# Designing a minibinder for a mycobacterial kinase family protein

The target is a nucleoside/nucleotide kinase family protein from Mycolicibacterium doricum.

Target sequence: MGVPDHIGGASPEAMTADEALHMVTEETHALLDAGPGRVIVGITGPPGTGKSTFARRIVQQVGPVASYVPMDGFHLASTQLDRLARRARKGAPDTFDVDGYRATLRRIIEDHGLREVYVPDFDRAIEEPVAACRVVPADARLVVTEGNYLGVWDGVLALLDRLYYLDSEHAVRRARLVARHVTGGRTDADARHWVDTVDEANANLIAGIRDRCDRILHIVARQCGSYGG

Starting binder: SEEIEEAFELAEYIKENPEELAKDKEFFEELIDIIAKVKSYFKENPGEDIKRLFSILFDAHDDIMFYYYLFADDDDDDDDDDD

The two are predicted to dock like this:
Amino acid sequence: MGVPDHIGGASPEAMTADEALHMVTEETHALLDAGPGRVIVGITGPPGTGKSTFARRIVQQVGPVASYVPMDGFHLASTQLDRLARRARKGAPDTFDVDGYRATLRRIIEDHGLREVYVPDFDRAIEEPVAACRVVPADARLVVTEGNYLGVWDGVLALLDRLYYLDSEHAVRRARLVARHVTGGRTDADARHWVDTVDEANANLIAGIRDRCDRILHIVARQCGSYGG
Amino acid sequence: SEEIEEAFELAEYIKENPEELAKDKEFFEELIDIIAKVKSYFKENPGEDIKRLFSILFDAHDDIMFYYYLFADDDDDDDDDDD
Repeated sequence: MGVPDHIGGASPEAMTADEALHMVTEETHALLDAGPGRVIVGITGPPGTGKSTFARRIVQQVGPVASYVPMDGFHLASTQLDRLARRARKGAPDTFDVDGYRATLRRIIEDHGLREVYVPDFDRAIEEPVAACRVVPADARLVVTEGNYLGVWDGVLALLDRLYYLDSEHAVRRARLVARHVTGGRTDADARHWVDTVDEANANLIAGIRDRCDRILHIVARQCGSYGG
Repeated sequence: SEEIEEAFELAEYIKENPEELAKDKEFFEELIDIIAKVKSYFKENPGEDIKRLFSILFDAHDDIMFYYYLFADDDDDDDDDDD
């Protein structure tokens, strides 16, 4: 009795971060136990929901059989964004190498037990993609991949065993995004402007695909448990 | 520099304890300052070690932010308790 690949039409489930991590880890173990094949779990959602942290925590909890593949490594390099006149919208769906992402996921599926697969990552210091920064070992049983557009781009959903939509309150997402852009080097004013225009436009597009995800995980603050102990 | 070496040690510590460290607002603000200094240093002194440090600290900041803004909803401004 395997876990369904994709349910679709899920309603949002409010839960704490720890509850969400536990649930996804348990469902991932169920998928791994259902057979010897490689499992690919996707985490998607609007910018500022903590997708990368969530994905890395799942990998950590599952352990050495798990590998992490970020979508952000498939950004088009700045040279290509300039050629296409898309630099001002860096991070939008058409500023990525989508065909490369799909091809890499197919290789990850096909090469299980045969060879390792190198994957790119995004280098925050130079703000460029860098090839072959990460590896999926030949014997990895789990790949967790995350990014804004896993449910938006045609042909990606079919390559995933599960797709989770991660969400949080708008104010929380906005605050994280502003802080992240400031940490990345923007002034506070520029960060707020970028978040309220570019990031928000992308978030609206991403919200349109929630119905394609197997679960919608709406992360909320812990209650009363802050005094537990 | 010495601050850079301290930042590597800090990054390793954060990886182990992001949720607990997110409860400490003063620590969170200090981390932002450290990251800004590392980025400024990298711009003037490019190198693989500094680039790696910035990437690690950026990820550590993201890890803390995952929890921090969830706790910040409990942070009612005490409107004038400053001494």

All structures and binding changes here are computed predictions, not measurements.

## Trial 1

Problem: In the binder's helix 2, Phe42 rests against target Ala125 and Ile126. In helix 3, Asp62 and Asp63 hydrogen-bond to target Thr53 and pair with Arg180 and Arg56, respectively. What follows from Phe42 to Leu, Asp62 to Val and Asp63 to Asn?

Solution: The design ranks far lower, so the starting binder remains the working design. No reliable placement emerges. Removing two charges opposite arginines may contribute.

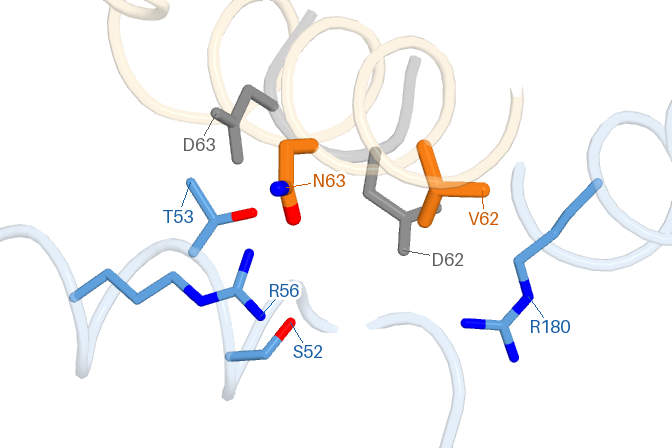
Asp62 to Val and Asp63 to Asn near target Ser52, Thr53, Arg56 and Arg180, with old side chains gray, new ones orange and target residues blue. Here and below, any dashes link polar atoms that lie close in one sampled model; the discussion ignores those that don't recur across predictions.

## Trial 2

Problem: Binder Lys23 (helix 1) lacks steady contacts, Asp63 engages target Thr53 and Arg56, and Asp73 (helix 4) grazes Val172. How do Lys23 to Tyr, Asp63 to Ala and Asp73 to Glu fare?

Solution: This variant is predicted to bind more weakly and is dropped. Tyr23 and Glu73 make no lasting contact, and Ala63 only brushes Thr53. Binder Asp59 picks up Arg56, apparently without compensating.

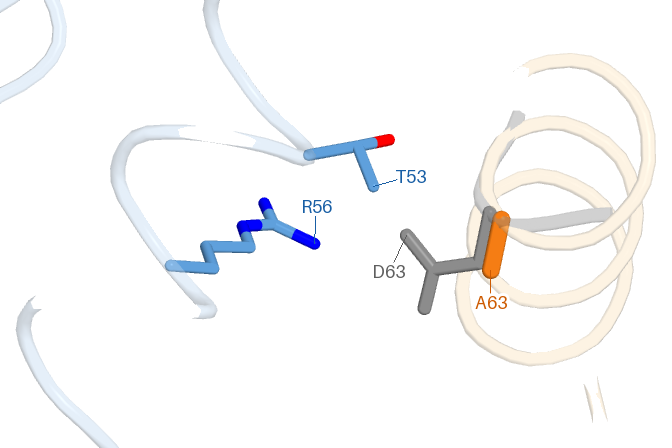
Asp63 to Ala, with target Thr53 and Arg56.

## Trial 3

Problem: Binder His61 (helix 3) lies against target Thr183, while Asp75 (helix 4) has no regular partner. What do His61 to Ala and Asp75 to Glu do?

Solution: The modelled interface improves, and both substitutions enter the working design. Neither new residue holds a contact, but binder Ile32 reaches Thr183, Lys39 bonds to Arg124's backbone and Leu70 meets Val172. A smaller residue 61 may allow closer seating.

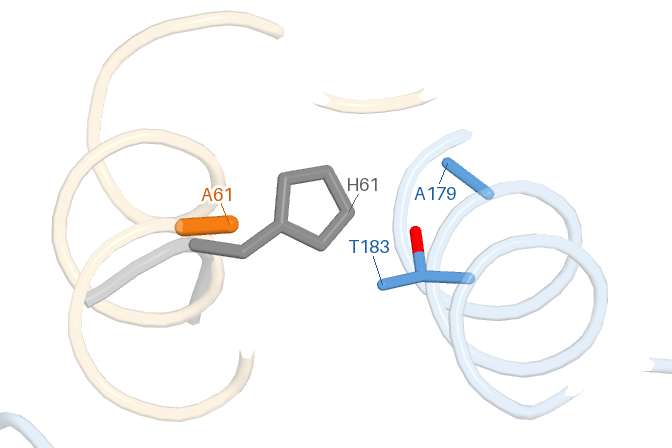
His61 to Ala, with target Ala179 and Thr183.

## Trial 4

Problem: Binder Ser55 (helix 3) just reaches target Asp123. What is the effect of Ser55 to Asn?

Solution: The substitution is predicted to stabilize the complex and is kept. Asn55 hydrogen-bonds to Asp123 and Arg124's backbone. Its longer amide side chain probably spans a gap serine cannot, outweighing packing lost elsewhere.

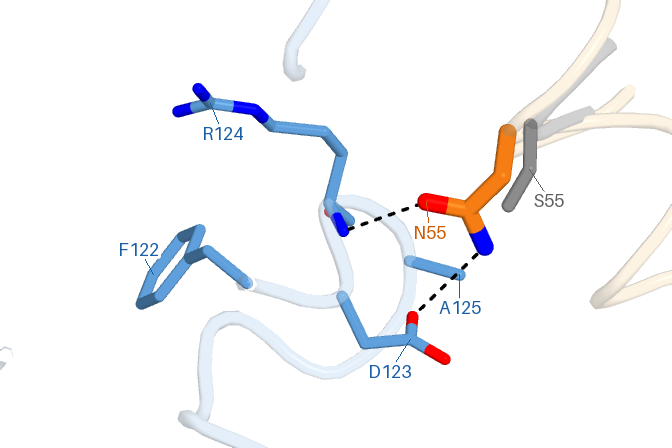
Ser55 to Asn, with target Phe122, Asp123, Arg124 and Ala125.

## Trial 5

Problem: Binder Ile32 (helix 2) skims target Val182 and Thr183. Phe66 (helix 3) nestles against Ala17, Gly50 and Thr53, its backbone bonding to Arg176. What happens with Ile32 to Gly and Phe66 to Leu?

Solution: The pair ranks lower and is discarded. Gly32 loses touch with the target, and Leu66 loses Gly50. Leucine may underfill this site, and glycine may loosen its helix.

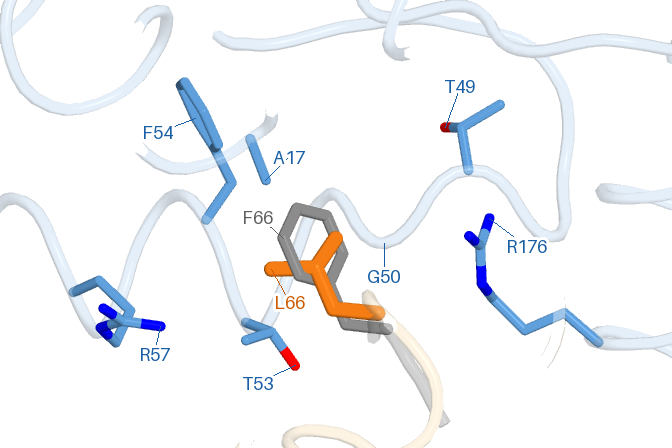
Phe66 to Leu, with target Ala17, Gly50, Thr53, Phe54 and Arg176.

## Trial 6

Problem: Binder Asp62 engages target Ser52 and Arg180. Met65 (helix 3) contacts Ala179 and Arg180, its backbone bonding to Arg176. Asp77 (helix 4) has no steady partner. How do Asp62 to Gln, Met65 to Trp and Asp77 to Phe perform?

Solution: The modelled interface deteriorates, so none is kept. Gln62 makes only a backbone bond to Thr53, Trp65 gains Thr183 but loses Arg176, and Phe77 stays unengaged. The missing Arg180 salt bridge is one plausible cause.

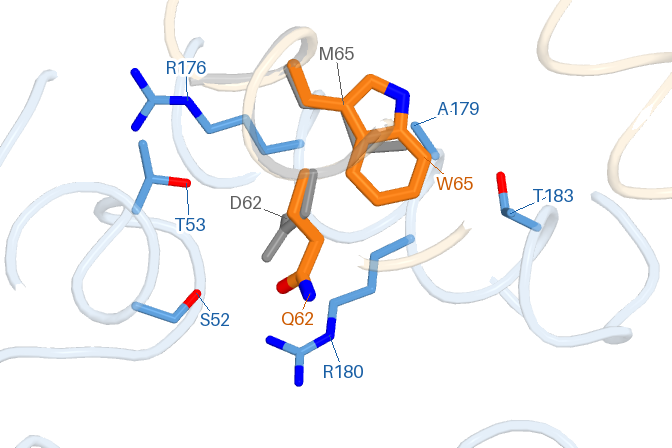
Met65 to Trp and Asp62 to Gln, with target Ser52, Thr53, Arg176, Ala179, Arg180 and Thr183.

## Trial 7

Problem: Binder Ile32 skims target Val182 and Thr183, Tyr67 (helix 3) hydrogen-bonds to Arg57, and Asp74 (helix 4) touches Ala221. What comes of Ile32 to Met, Tyr67 to Glu and Asp74 to Met?

Solution: Weaker binding is predicted, and the working design stands. Met32 meets Ala179 and Val182, Glu67 pairs with Arg57 and Arg222, and Met74 reaches Val172. Packing lost at binder Asn55, Asp63 and Leu70 may offset these gains.

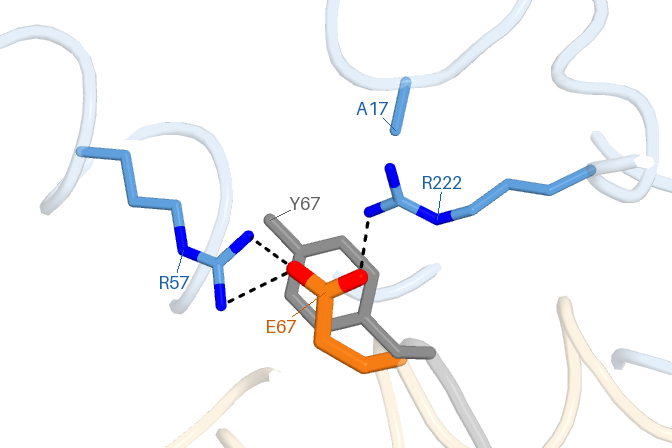
Tyr67 to Glu, with target Ala17, Arg57 and Arg222.

## Trial 8

Problem: Binder Ile35 (helix 2) contacts target Thr183, Asp73 contacts Val172, and Asp79, in a loop, has no steady contact. Where do Ile35 to Thr, Asp73 to His and Asp79 to Glu lead?

Solution: The combination is predicted to be advantageous and becomes the working design. Thr35 retains Thr183, while His73 and Glu79 are unengaged. Binder Ile32 and Met65 regain packing, but Asn55 and Leu70 lose some, so the contacts offer no clear explanation.

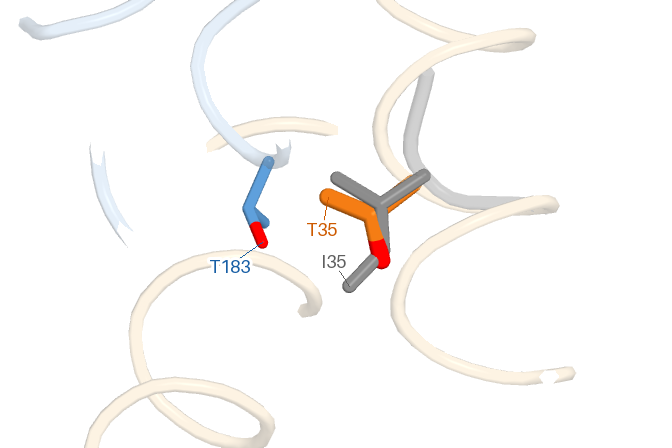
Ile35 to Thr, with target Thr183.

## Trial 9

Problem: Binder Met65 now lies along target Arg176, Ala179, Arg180 and Thr183, and Phe66 against Ala17, Gly50, Thr53 and Phe54. What do Met65 to Ser and Phe66 to Leu change?

Solution: They are predicted to destabilize the complex and are left behind. Ser65 keeps only Arg176, adding a hydrogen bond, and Leu66 keeps only Thr53. The smaller side chains probably bury too little surface.

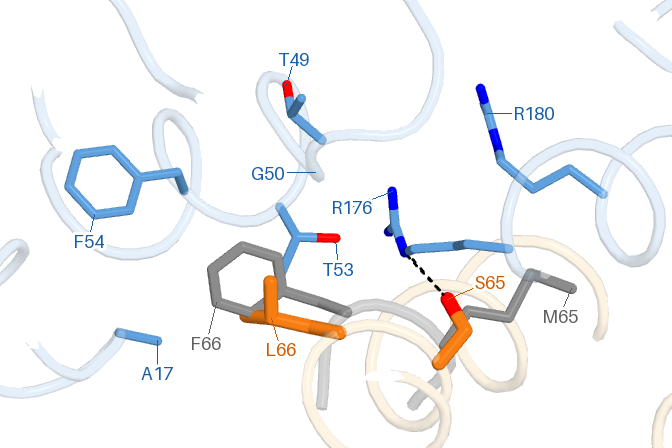
Phe66 to Leu and Met65 to Ser, with target residues including Ala17, Thr53, Phe54, Arg176 and Arg180.

## Trial 10

Problem: Binder Lys39 (helix 2) pairs with target Glu127, touches Ala125 and bonds to the backbones of Arg124 and Gly184. Tyr69 (helix 3) covers Ala175, Arg176 and Ala179. How do Lys39 to Gln and Tyr69 to Ile compare?

Solution: Much weaker binding is predicted, and neither is adopted. Gln39 retains only the Gly184 bond, and Ile69 contacts Val172 and Arg176. Losing lysine's charge and tyrosine's coverage could both matter.

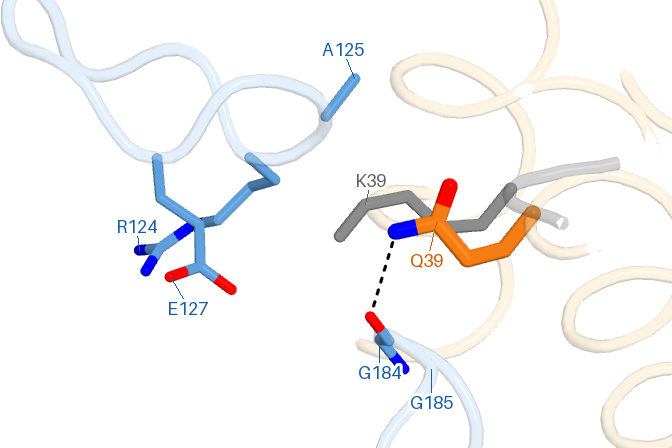
Lys39 to Gln, with target Arg124, Ala125, Glu127, Gly184 and Gly185.

## Trial 11

Problem: Binder Lys39 still pairs with target Glu127, and Tyr69 still covers Ala175, Arg176 and Ala179. What about Lys39 to Glu and Tyr69 to Trp?

Solution: These are predicted to be severely damaging and are rejected. The binder's position becomes uncertain. Glu39 would plausibly repel Glu127, although tryptophan's bulk may also interfere.

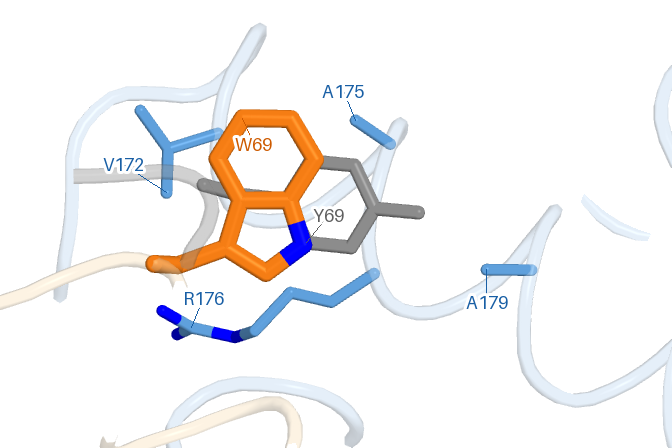
Tyr69 to Trp, with target Val172, Ala175, Arg176 and Ala179.

## Trial 12

Problem: Binder Phe42 contacts target Ala125 and Ile126, and Ala61 grazes Thr183. What results from Phe42 to His and Ala61 to Arg?

Solution: The variant ranks lower and is set aside. His42 loses Ile126, and Arg61 hydrogen-bonds to Thr183 but approaches Arg180. The binder shifts, and its Phe58 leaves Thr183 and Gly184, perhaps through crowding and charge repulsion.

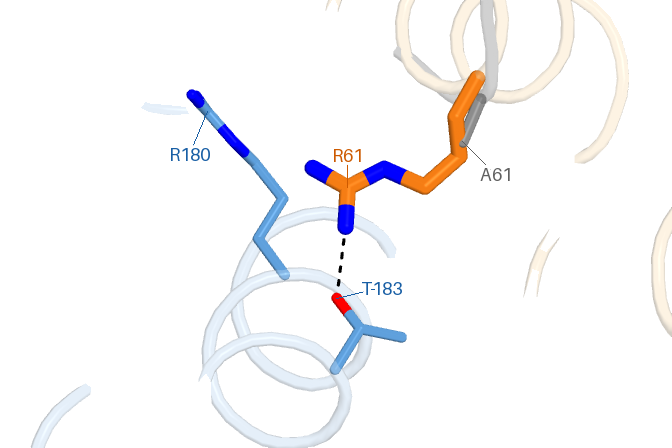
Ala61 to Arg, with target Arg180 and Thr183.

## Trial 13

Problem: Binder Tyr67 hydrogen-bonds to target Arg57. How does Tyr67 to Phe fare?

Solution: It is predicted to be tolerated, ranking about level, and the working design keeps tyrosine. Phe67 leans against Arg57, suggesting that ring packing can replace the hydroxyl's bond.

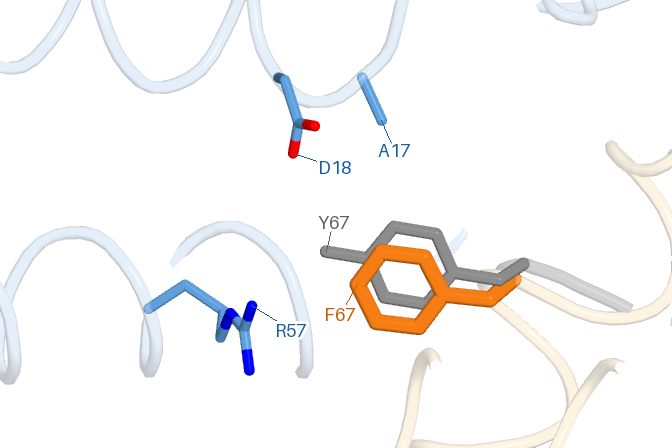
Tyr67 to Phe, with target Ala17, Asp18 and Arg57.

## Trial 14

Problem: Binder Met65 spans target Arg176, Ala179, Arg180 and Thr183, while Tyr67 bonds to Arg57. What do Met65 to Leu and Tyr67 to Asp bring?

Solution: The modelled interface deteriorates sharply, and both are dropped. The binder docks differently, with Leu65 brushing Tyr227 and Asp67 touching Thr53 and pairing with Arg57. That salt bridge apparently cannot replace the original packing.

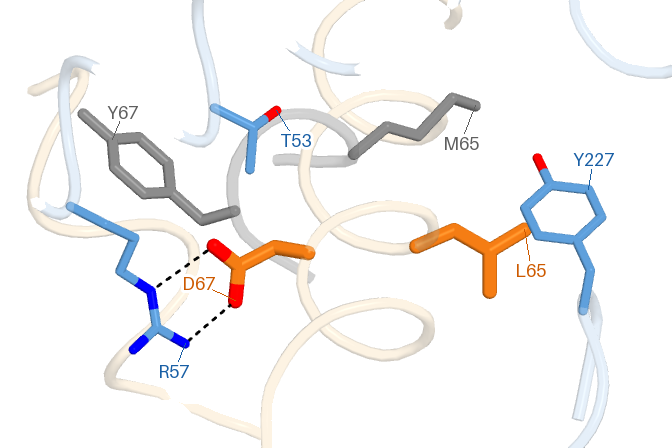
Met65 to Leu and Tyr67 to Asp, with target Thr53, Arg57 and Tyr227 and the old binder superimposed on the new pose.

## Trial 15

Problem: Binder Met65 and Phe66 cover the target around Arg176 and Thr53, and Tyr67 meets Arg57. What follows from combining Met65 to Ser, Phe66 to Leu and Tyr67 to Phe?

Solution: The design ranks far lower and is not kept. Ser65 and Leu66 contact only Arg176, Phe67 rests on Arg57, and binder Asp62 loses its Ser52 bond. The drop exceeds trial 9's, so the hydroxyl at 67 may matter once neighbouring packing is weakened.

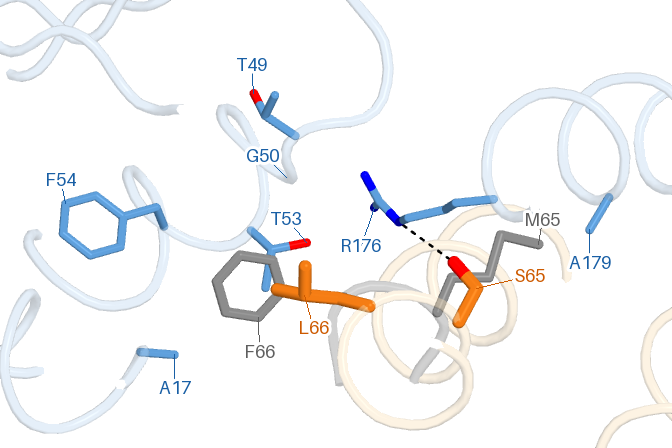
Phe66 to Leu and Met65 to Ser, with target residues including Ala17, Thr53, Phe54, Arg176 and Ala179.

## What this target wants

The best design carries the substitutions from trials 3, 4 and 8. It ranks far higher than the start, with a confidently predicted interface.

Final binder: SEEIEEAFELAEYIKENPEELAKDKEFFEELIDITAKVKSYFKENPGEDIKRLFNILFDAADDIMFYYYLFAHDEDDDEDDDD

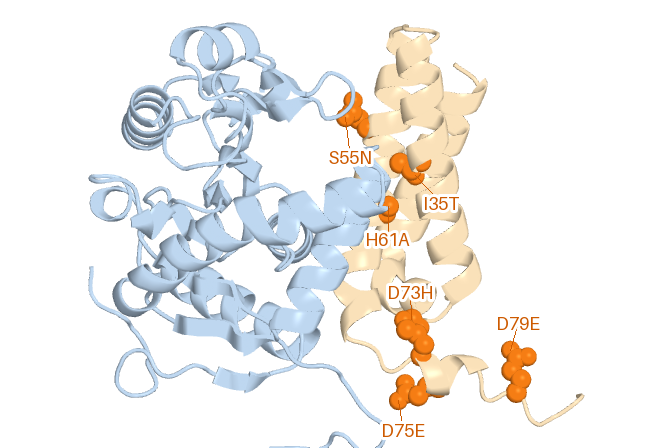
The final complex, with the target pale blue, the binder pale orange and substituted side chains as orange spheres.

The predictions favor an interface carried by binder helices 2 and 3. Acidic Asp62 and Asp63 face target Arg176, Arg180 and Arg56. Basic Lys39 and Lys51 face Glu127 and Asp123, while Asn55 hydrogen-bonds to the same stretch. Binder Phe42, Phe54, Phe58, Met65, Phe66, Tyr69 and Leu70 supply broad hydrophobic packing. Position 67 appears to suit an aromatic ring, and 61 a small side chain.

The predictions disfavor removing charge at 39, 62 or 63, shrinking 66, replacing Met65 or Tyr69 with the residues tried, and placing arginine at 61 or an acid at 67. These warnings come from combined substitutions, so individual contributions remain uncertain.